# Designing a minibinder against an AMP-binding enzyme

Let's begin with the surface our binder covers: a patch of beta strands and neighbouring loops on an AMP-binding enzyme from Pseudomonadota, where hydrophobic side chains lie among polar ones. The sequence we use may be a single domain of that enzyme.

Target sequence: RVYRSGDLTRGRPDGVVDYLGRVDHQVKIRGFRIELGEIEARLREQDSVGETVVVAQESPTGKQLVAYVVPADANLADQAEFRDSLRRALKTRLPDYMVPTHFMFLAQMPLT

Starting minibinder, 75 residues: QIVEREFKDDGPYYPERIFYFLRDAGASEQKAEDVTFLIQFLFENAKEKSPARLRFDAEKETATIEFDGLTITLQ

The two are predicted to dock like this:
Amino acid sequence: RVYRSGDLTRGRPDGVVDYLGRVDHQVKIRGFRIELGEIEARLREQDSVGETVVVAQESPTGKQLVAYVVPADANLADQAEFRDSLRRALKTRLPDYMVPTHFMFLAQMPLT
Amino acid sequence: QIVEREFKDDGPYYPERIFYFLRDAGASEQKAEDVTFLIQFLFENAKEKSPARLRFDAEKETATIEFDGLTITLQ
Repeated sequence: RVYRSGDLTRGRPDGVVDYLGRVDHQVKIRGFRIELGEIEARLREQDSVGETVVVAQESPTGKQLVAYVVPADANLADQAEFRDSLRRALKTRLPDYMVPTHFMFLAQMPLT
Repeated sequence: QIVEREFKDDGPYYPERIFYFLRDAGASEQKAEDVTFLIQFLFENAKEKSPARLRFDAEKETATIEFDGLTITLQ
């Protein structure tokens, strides 16, 4: 996997952003129509998750699903284990193509 | 070894600059990609343009981003 000069587009979340927020949370990735809100809802079902936003972000290999998560416990000690736990929980509820490839753990959701 | 650099949303090439800054500093490909995604997310969702100050500790493979008064750590 390699970044190349000029291969990156300026990243932005998919969807239409306006004063009411996004008009819809649907994205297309590899021919699948994906509801980002369904992924977010499944993450919010986990008691360990405080807040979350799921976005599609461009990379040199195509769009990737990225989950931004504020853990319910501010003293999260092992991010790798937390990530694996969330990924496992999502796999029981969602098809594989809806499971985020990246999880970012934040102390608070920026930009409200 | 701790390195740091400021990045701005100043054109289409800043993500590549973040990525290779981190790779040159010894970050894994995954860490460099994660930090690049995070900074892109911050820039795309900011109400006002703000720079991001990135600090990377190569020994711990830990990135800290100062952005708009917030401090965000990716370990």

All the structures and outcomes here are model-based predictions, and none has been tested in an experiment.

At the start, the binder meets the target mainly through helix 2, with some help from strands 3 and 4. Each round makes mutations in the binder and compares the result with the parent sequence, meaning the best design so far.

Round 1. We start with F37Q/F67V. F37, on helix 2, lies against target Q57, S59, Q64, V66, H102 and M104, with backbone hydrogen bonds to target Q57 and Y68. F67, on strand 3, touches target L111. The predicted binding outcome, against the parent sequence, is a large loss. The binder shifts, Q37 only grazes the surface, and V67 has no lasting contact. Losing aromatic packing probably hurts, though we cannot divide the blame.

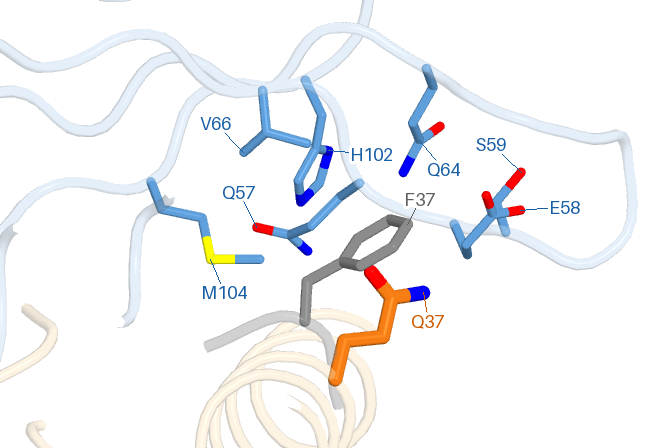
F37Q near target Q57, Q64 and M104, with the old side chain gray, the new one orange and target residues blue. In every panel, a dashed line is a polar contact in that particular model; the description keeps to bonds found in a majority of the models.

Round 2. Next is D34M, on helix 2, where the aspartate rests against target M104. We would expect this variant to bind more tightly than the parent sequence, so it carries forward. M34 reaches both H102 and M104 of the target, and in the shifted pose binder T73 and Q75 gain backbone hydrogen bonds to target Q79. A flexible, nonpolar side chain plausibly suits this spot better than a short, charged one.

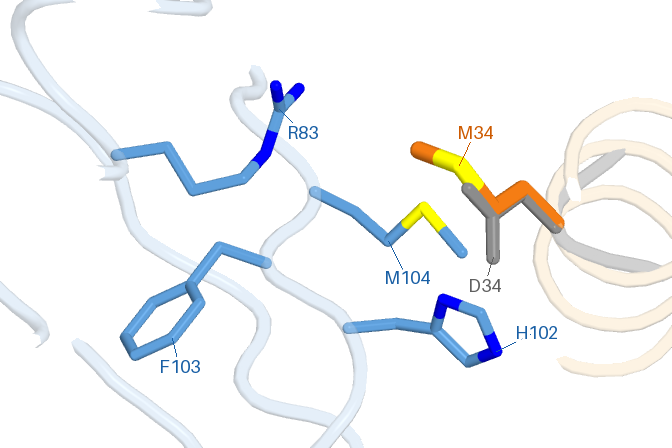
D34M beside target H102 and M104, with the old binder laid onto the new pose.

Round 3. I72V shortens a strand 4 residue that touches target L106. Versus the parent sequence, it is predicted to bind better, and we keep it. Valine holds the same contact, while binder N45 loses touch with target L111. The smaller side chain may fit more comfortably, but the contacts don't explain the gain.

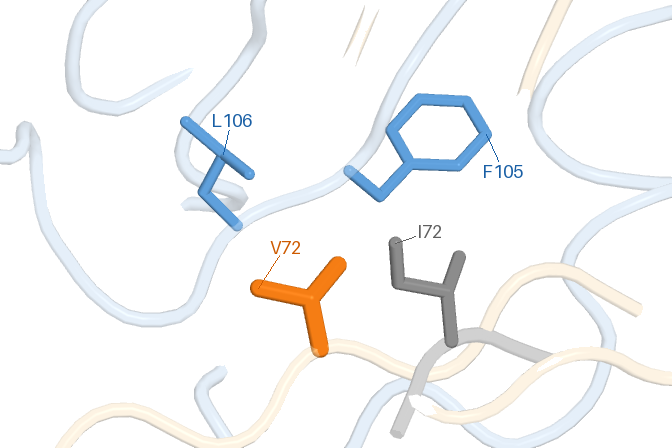
I72V beside target F105 and L106.

Round 4. Now take Y13H/V72W. Y13 sits in a loop with no stable target contact, and V72 meets target L106. The computed result is a loss of binding relative to the parent sequence. H13 stays out of contact, W72 lies against target P110 instead, and the binder moves, giving up its backbone hydrogen bonds to target Q79. Position 72 may prefer a small side chain, although Y13H could also contribute.

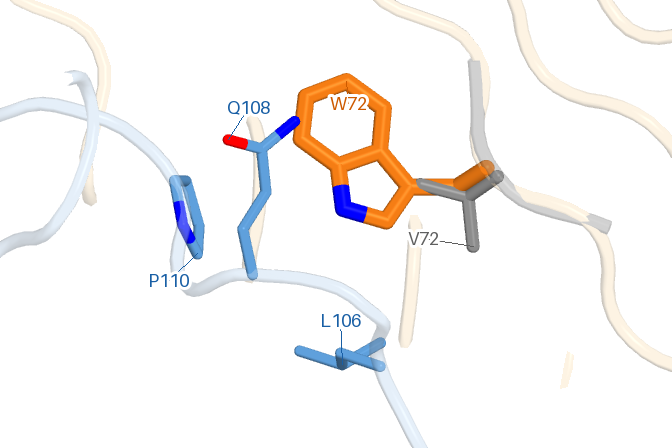
V72W near target L106, Q108 and P110, with the old binder overlaid on the new pose.

Round 5. E29K/F41N changes helix 2 in two places. E29 has no regular partner, whereas F41 nestles against target V53, Y68 and P110. We would expect far weaker binding than with the parent sequence. The variant cannot be placed reliably on the target, so there are no new contacts to read. The likelier cause is the removal of a ring from a hydrophobic patch, but this pair alone cannot establish that.

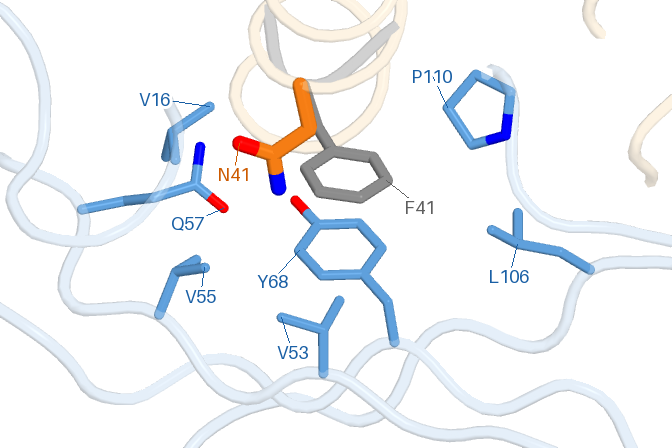
F41N near target V53, Y68 and P110, with the variant laid onto the earlier design's pose.

Round 6. T73H/Q75K takes us to strand 4 and the binder's tail. Both original residues make backbone hydrogen bonds to target Q79, and Q75 also leans against it. The variant is predicted to bind worse than the parent sequence. H73 makes no lasting contact, K75 just brushes target D78, and binder L74 leaves target M104. These side chains may help position the backbone for bonding.

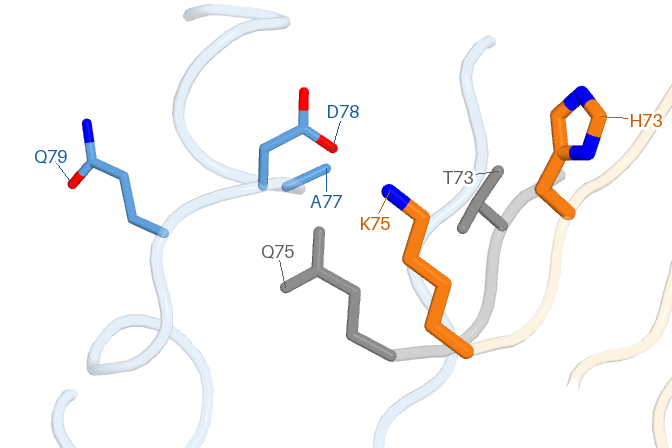
T73H/Q75K near target A77, D78 and Q79.

Round 7. In Q30E/M34D, both on helix 2, Q30 starts out grazing target H102, and M34 touches target H102 and M104. The modelled binding outcome, with the parent sequence as our reference, is a loss. E30 is out of contact, D34 keeps only target M104, and binder T73 loses its bond to target Q79. That largely reverses round 2 and fits a preference for methionine, though Q30E may share the cost.

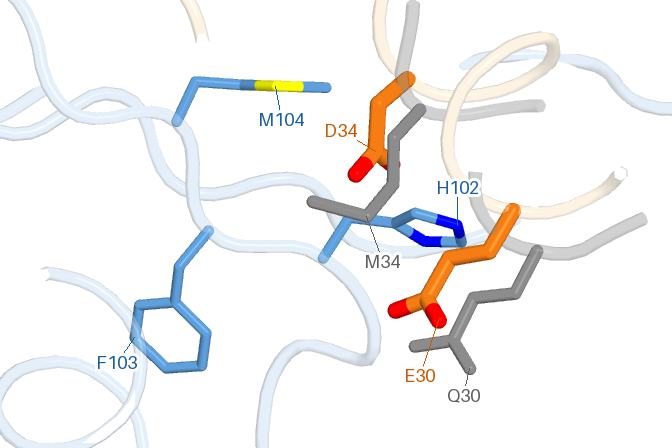
Q30E/M34D beside target H102, F103 and M104.

Round 8. Consider E16I/F37I. E16, on helix 1, has no stable contact, while F37 is surrounded by target Q57, E58, S59, Q64, V66 and H102. One would expect this variant to bind more weakly than the parent sequence. The pose shifts and I16 meets target P60. I37 retains much of the packing but loses target E58, H102 and the backbone bond to Y68. A branched side chain may be a poor substitute for the flat ring.

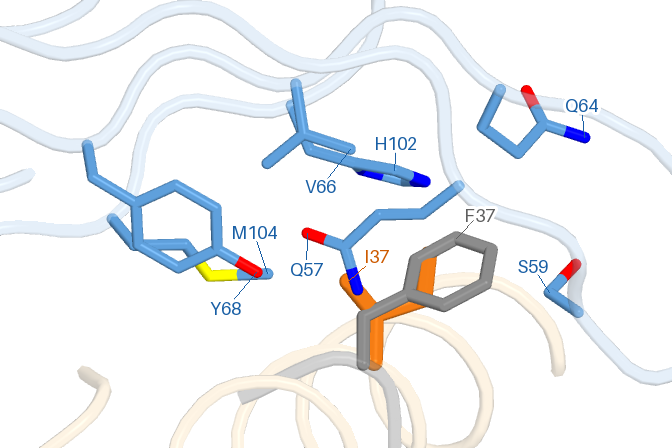
F37I among target Q57, S59, Q64, V66 and Y68.

Round 9. Y20R/E33I pairs a helix 1 residue that has no steady partner with a helix 2 glutamate that hydrogen-bonds to target Q64 and H102. Versus the parent sequence, predicted binding is far worse. R20 finds no partner either, I33 touches target P60, and the displaced binder loses its backbone bonds to target Q79. Isoleucine's side chain cannot hydrogen-bond, which makes E33I the main suspect.

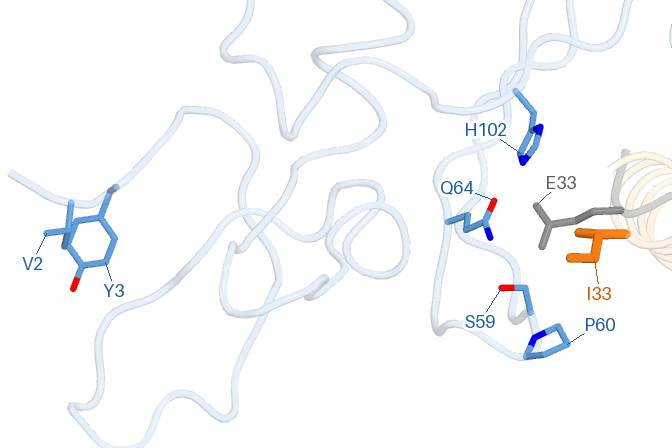
E33I near target P60, Q64 and H102.

Round 10. F19I/E29L alters helices 1 and 2, at positions that currently make no consistent target contact. The computed outcome for binding is a loss against the parent sequence. Neither new residue engages the target, but binder E33 loses its hydrogen bond to target H102. The effect may be indirect, since contacts at the mutated sites don't explain it.

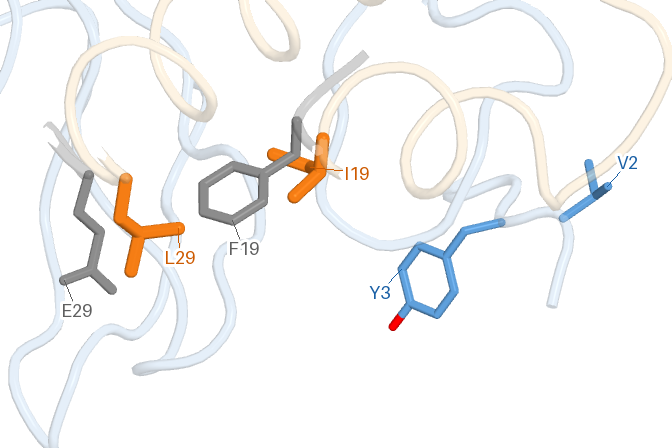
F19I/E29L with target V2 and Y3.

Round 11. We come to G11A/Q30T. G11 is in a loop without stable target contact, and Q30 lightly touches target H102. We would expect tighter binding, and this variant becomes the parent sequence. A11 and T30 behave much like the residues they replace, but the pose shifts: binder F19 meets target P60, and binder E29 and E33 reach target T61, the latter by a hydrogen bond. Closer engagement of that target loop may explain the gain, though neither mutation can be credited alone.

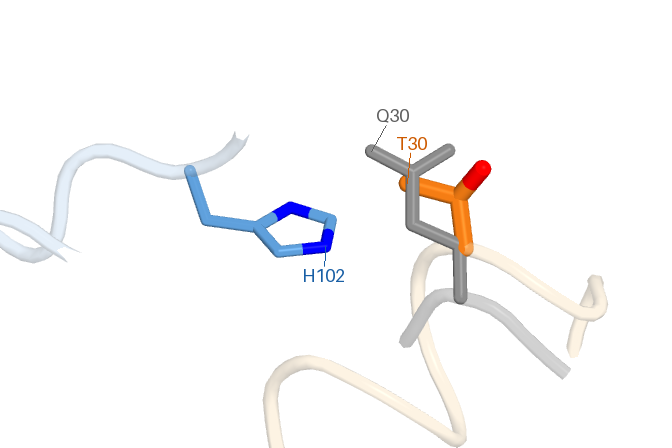
Q30T beside target H102.

Round 12. T73S removes a methyl group from the strand 4 residue whose backbone bonds to target Q79. It is predicted to bind far worse than the parent sequence. S73 only skims target Q79 and F105, and the newly gained contacts with target P60 and T61 disappear. Threonine's beta branch favors an extended strand, so it may hold this segment in a shape on which the wider interface depends.

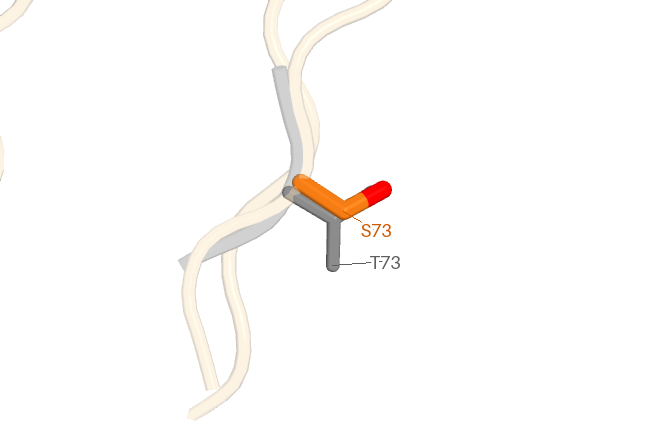
T73S, with no target residue close enough to be drawn.

Round 13. Here is F41N by itself, replacing the ring that lies against target Y68 and P110. The predicted binding outcome, relative to the parent sequence, is a large loss. As in round 5, no reliable placement emerges, and this time a single mutation is responsible. A small polar amide presumably cannot cover that hydrophobic patch.

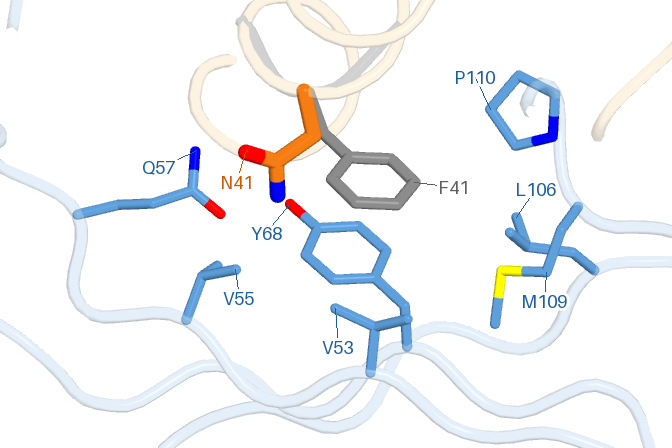
F41N near target Y68, L106 and P110, with the variant overlaid on the earlier design's pose.

Round 14. E33L replaces a glutamate that now hydrogen-bonds to target S59, T61 and H102. One would expect much weaker binding than with the parent sequence. L33 merely rests on target S59, the binder shifts, and contacts with target P60 and T61 go, as does the bond from binder Q40 to target Q57. Together with round 9, this suggests that the site needs a hydrogen-bond acceptor.

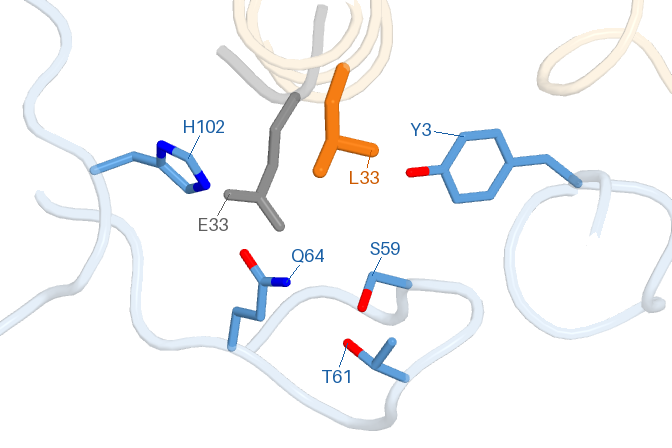
E33L near target S59, T61 and H102.

Round 15. Q40R changes the helix 2 glutamine that hydrogen-bonds to target Q57. Versus the parent sequence, it is modelled as binding far worse. R40 bonds to the backbone of target E58 instead, and binder Q75 loses its bond to the backbone of target Q79. A longer, charged side chain finds a new partner, but apparently that does not make up for the old one.

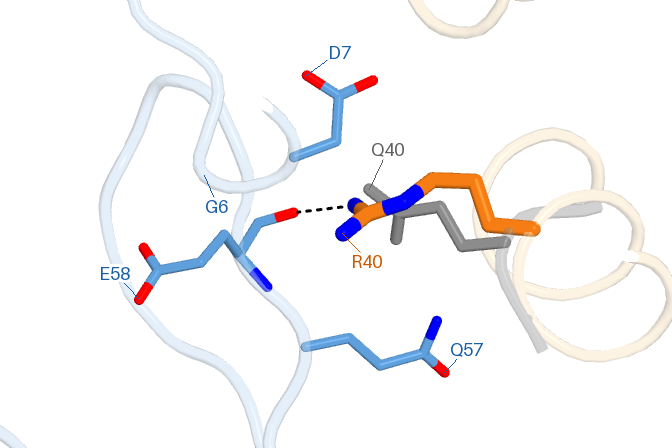
Q40R beside target Q57 and E58.

Round 16. Q40F puts an aromatic ring in place of that same partner of target Q57. The computed binding outcome is a loss against the parent sequence. F40 makes no lasting contact, and binder Q75 again loses its bond to the backbone of target Q79. The ring seems to give up a polar interaction without gaining any packing.

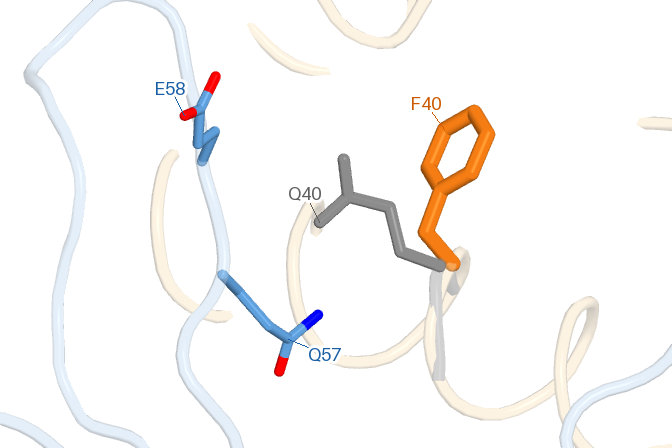
Q40F beside target Q57 and E58.

Round 17. F37M returns us to the ring lying among target Q57, E58, S59, Q64, V66 and H102. We would expect the variant to bind more weakly than the parent sequence. M37 preserves the backbone hydrogen bonds and picks up target M104, but loses target E58, S59 and Q64. Binder Q40 also lets go of target Q57. Hydrophobicity alone seems insufficient, and the ring's breadth probably matters.

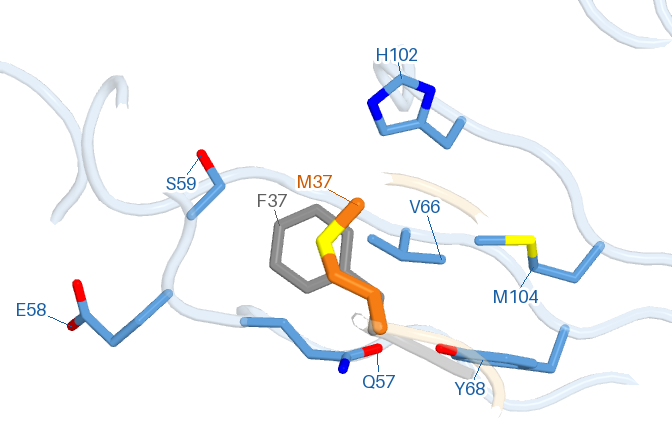
F37M among target Q57, V66, Y68, H102 and M104.

Round 18. Q40S swaps the glutamine bonded to target Q57 for a shorter polar residue. Predicted binding is worse than for the parent sequence. S40 scarcely reaches target Q57, and binder F19, E29 and L70 lose their packing against target P60, T61 and P110, respectively. Taken with arginine and phenylalanine, serine suggests that both glutamine's reach and its amide count.

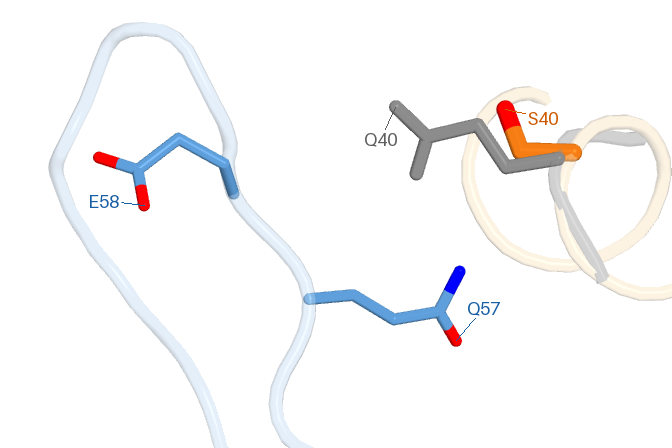
Q40S beside target Q57 and E58.

Round 19. Y13G removes a loop side chain that has no stable target contact. The modelled outcome, compared with the parent sequence, is a loss of binding. G13 is also out of contact, yet binder Q40 loses its bond to target Q57, and binder Q75 its bond to the backbone of target Q79. Local contacts don't explain this. Tyrosine may support the binder's own fold, which would also fit round 4.

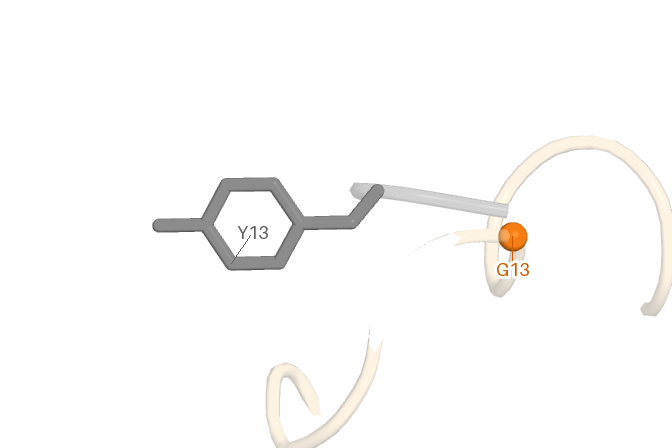
Y13G, with the old binder laid onto the new pose and no target residue near enough to draw.

So the best design is the one from round 11, carrying G11A/Q30T/D34M/I72V. It is predicted to bind far better than the starting design, and its interface is modelled with confidence.

Final sequence: QIVEREFKDDAPYYPERIFYFLRDAGASETKAEMVTFLIQFLFENAKEKSPARLRFDAEKETATIEFDGLTVTLQ

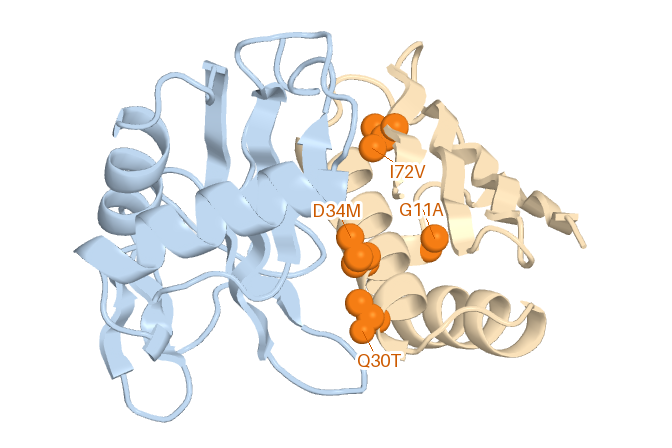
The whole final complex, with the target pale blue, the binder pale orange and side chains that differ from the start as orange spheres.

What does this target want from a binder? The predictions favor an interface carried by helix 2, with phenylalanine at 37 against target Q57, V66 and their neighbours, and another at 41 against target Y68 and P110. Beside those rings, they favor methionine at 34 over target H102 and M104, glutamate at 33 bonding to target S59, T61 and H102, and glutamine at 40 reaching target Q57.

Along strand 4 and the tail, they favor a small hydrophobic valine at 72 against target L106, with T73 and Q75 presenting their backbones to target Q79. Binder A11 and T30 are favored as a pair, perhaps for their effect on the pose. The predictions argue against replacing either phenylalanine, making 33 hydrophobic, putting aspartate at 34, exchanging glutamine at 40 or threonine at 73, and probably adding bulk at 72. They also caution against stripping a binder residue such as Y13 just because it makes no steady contact with the target.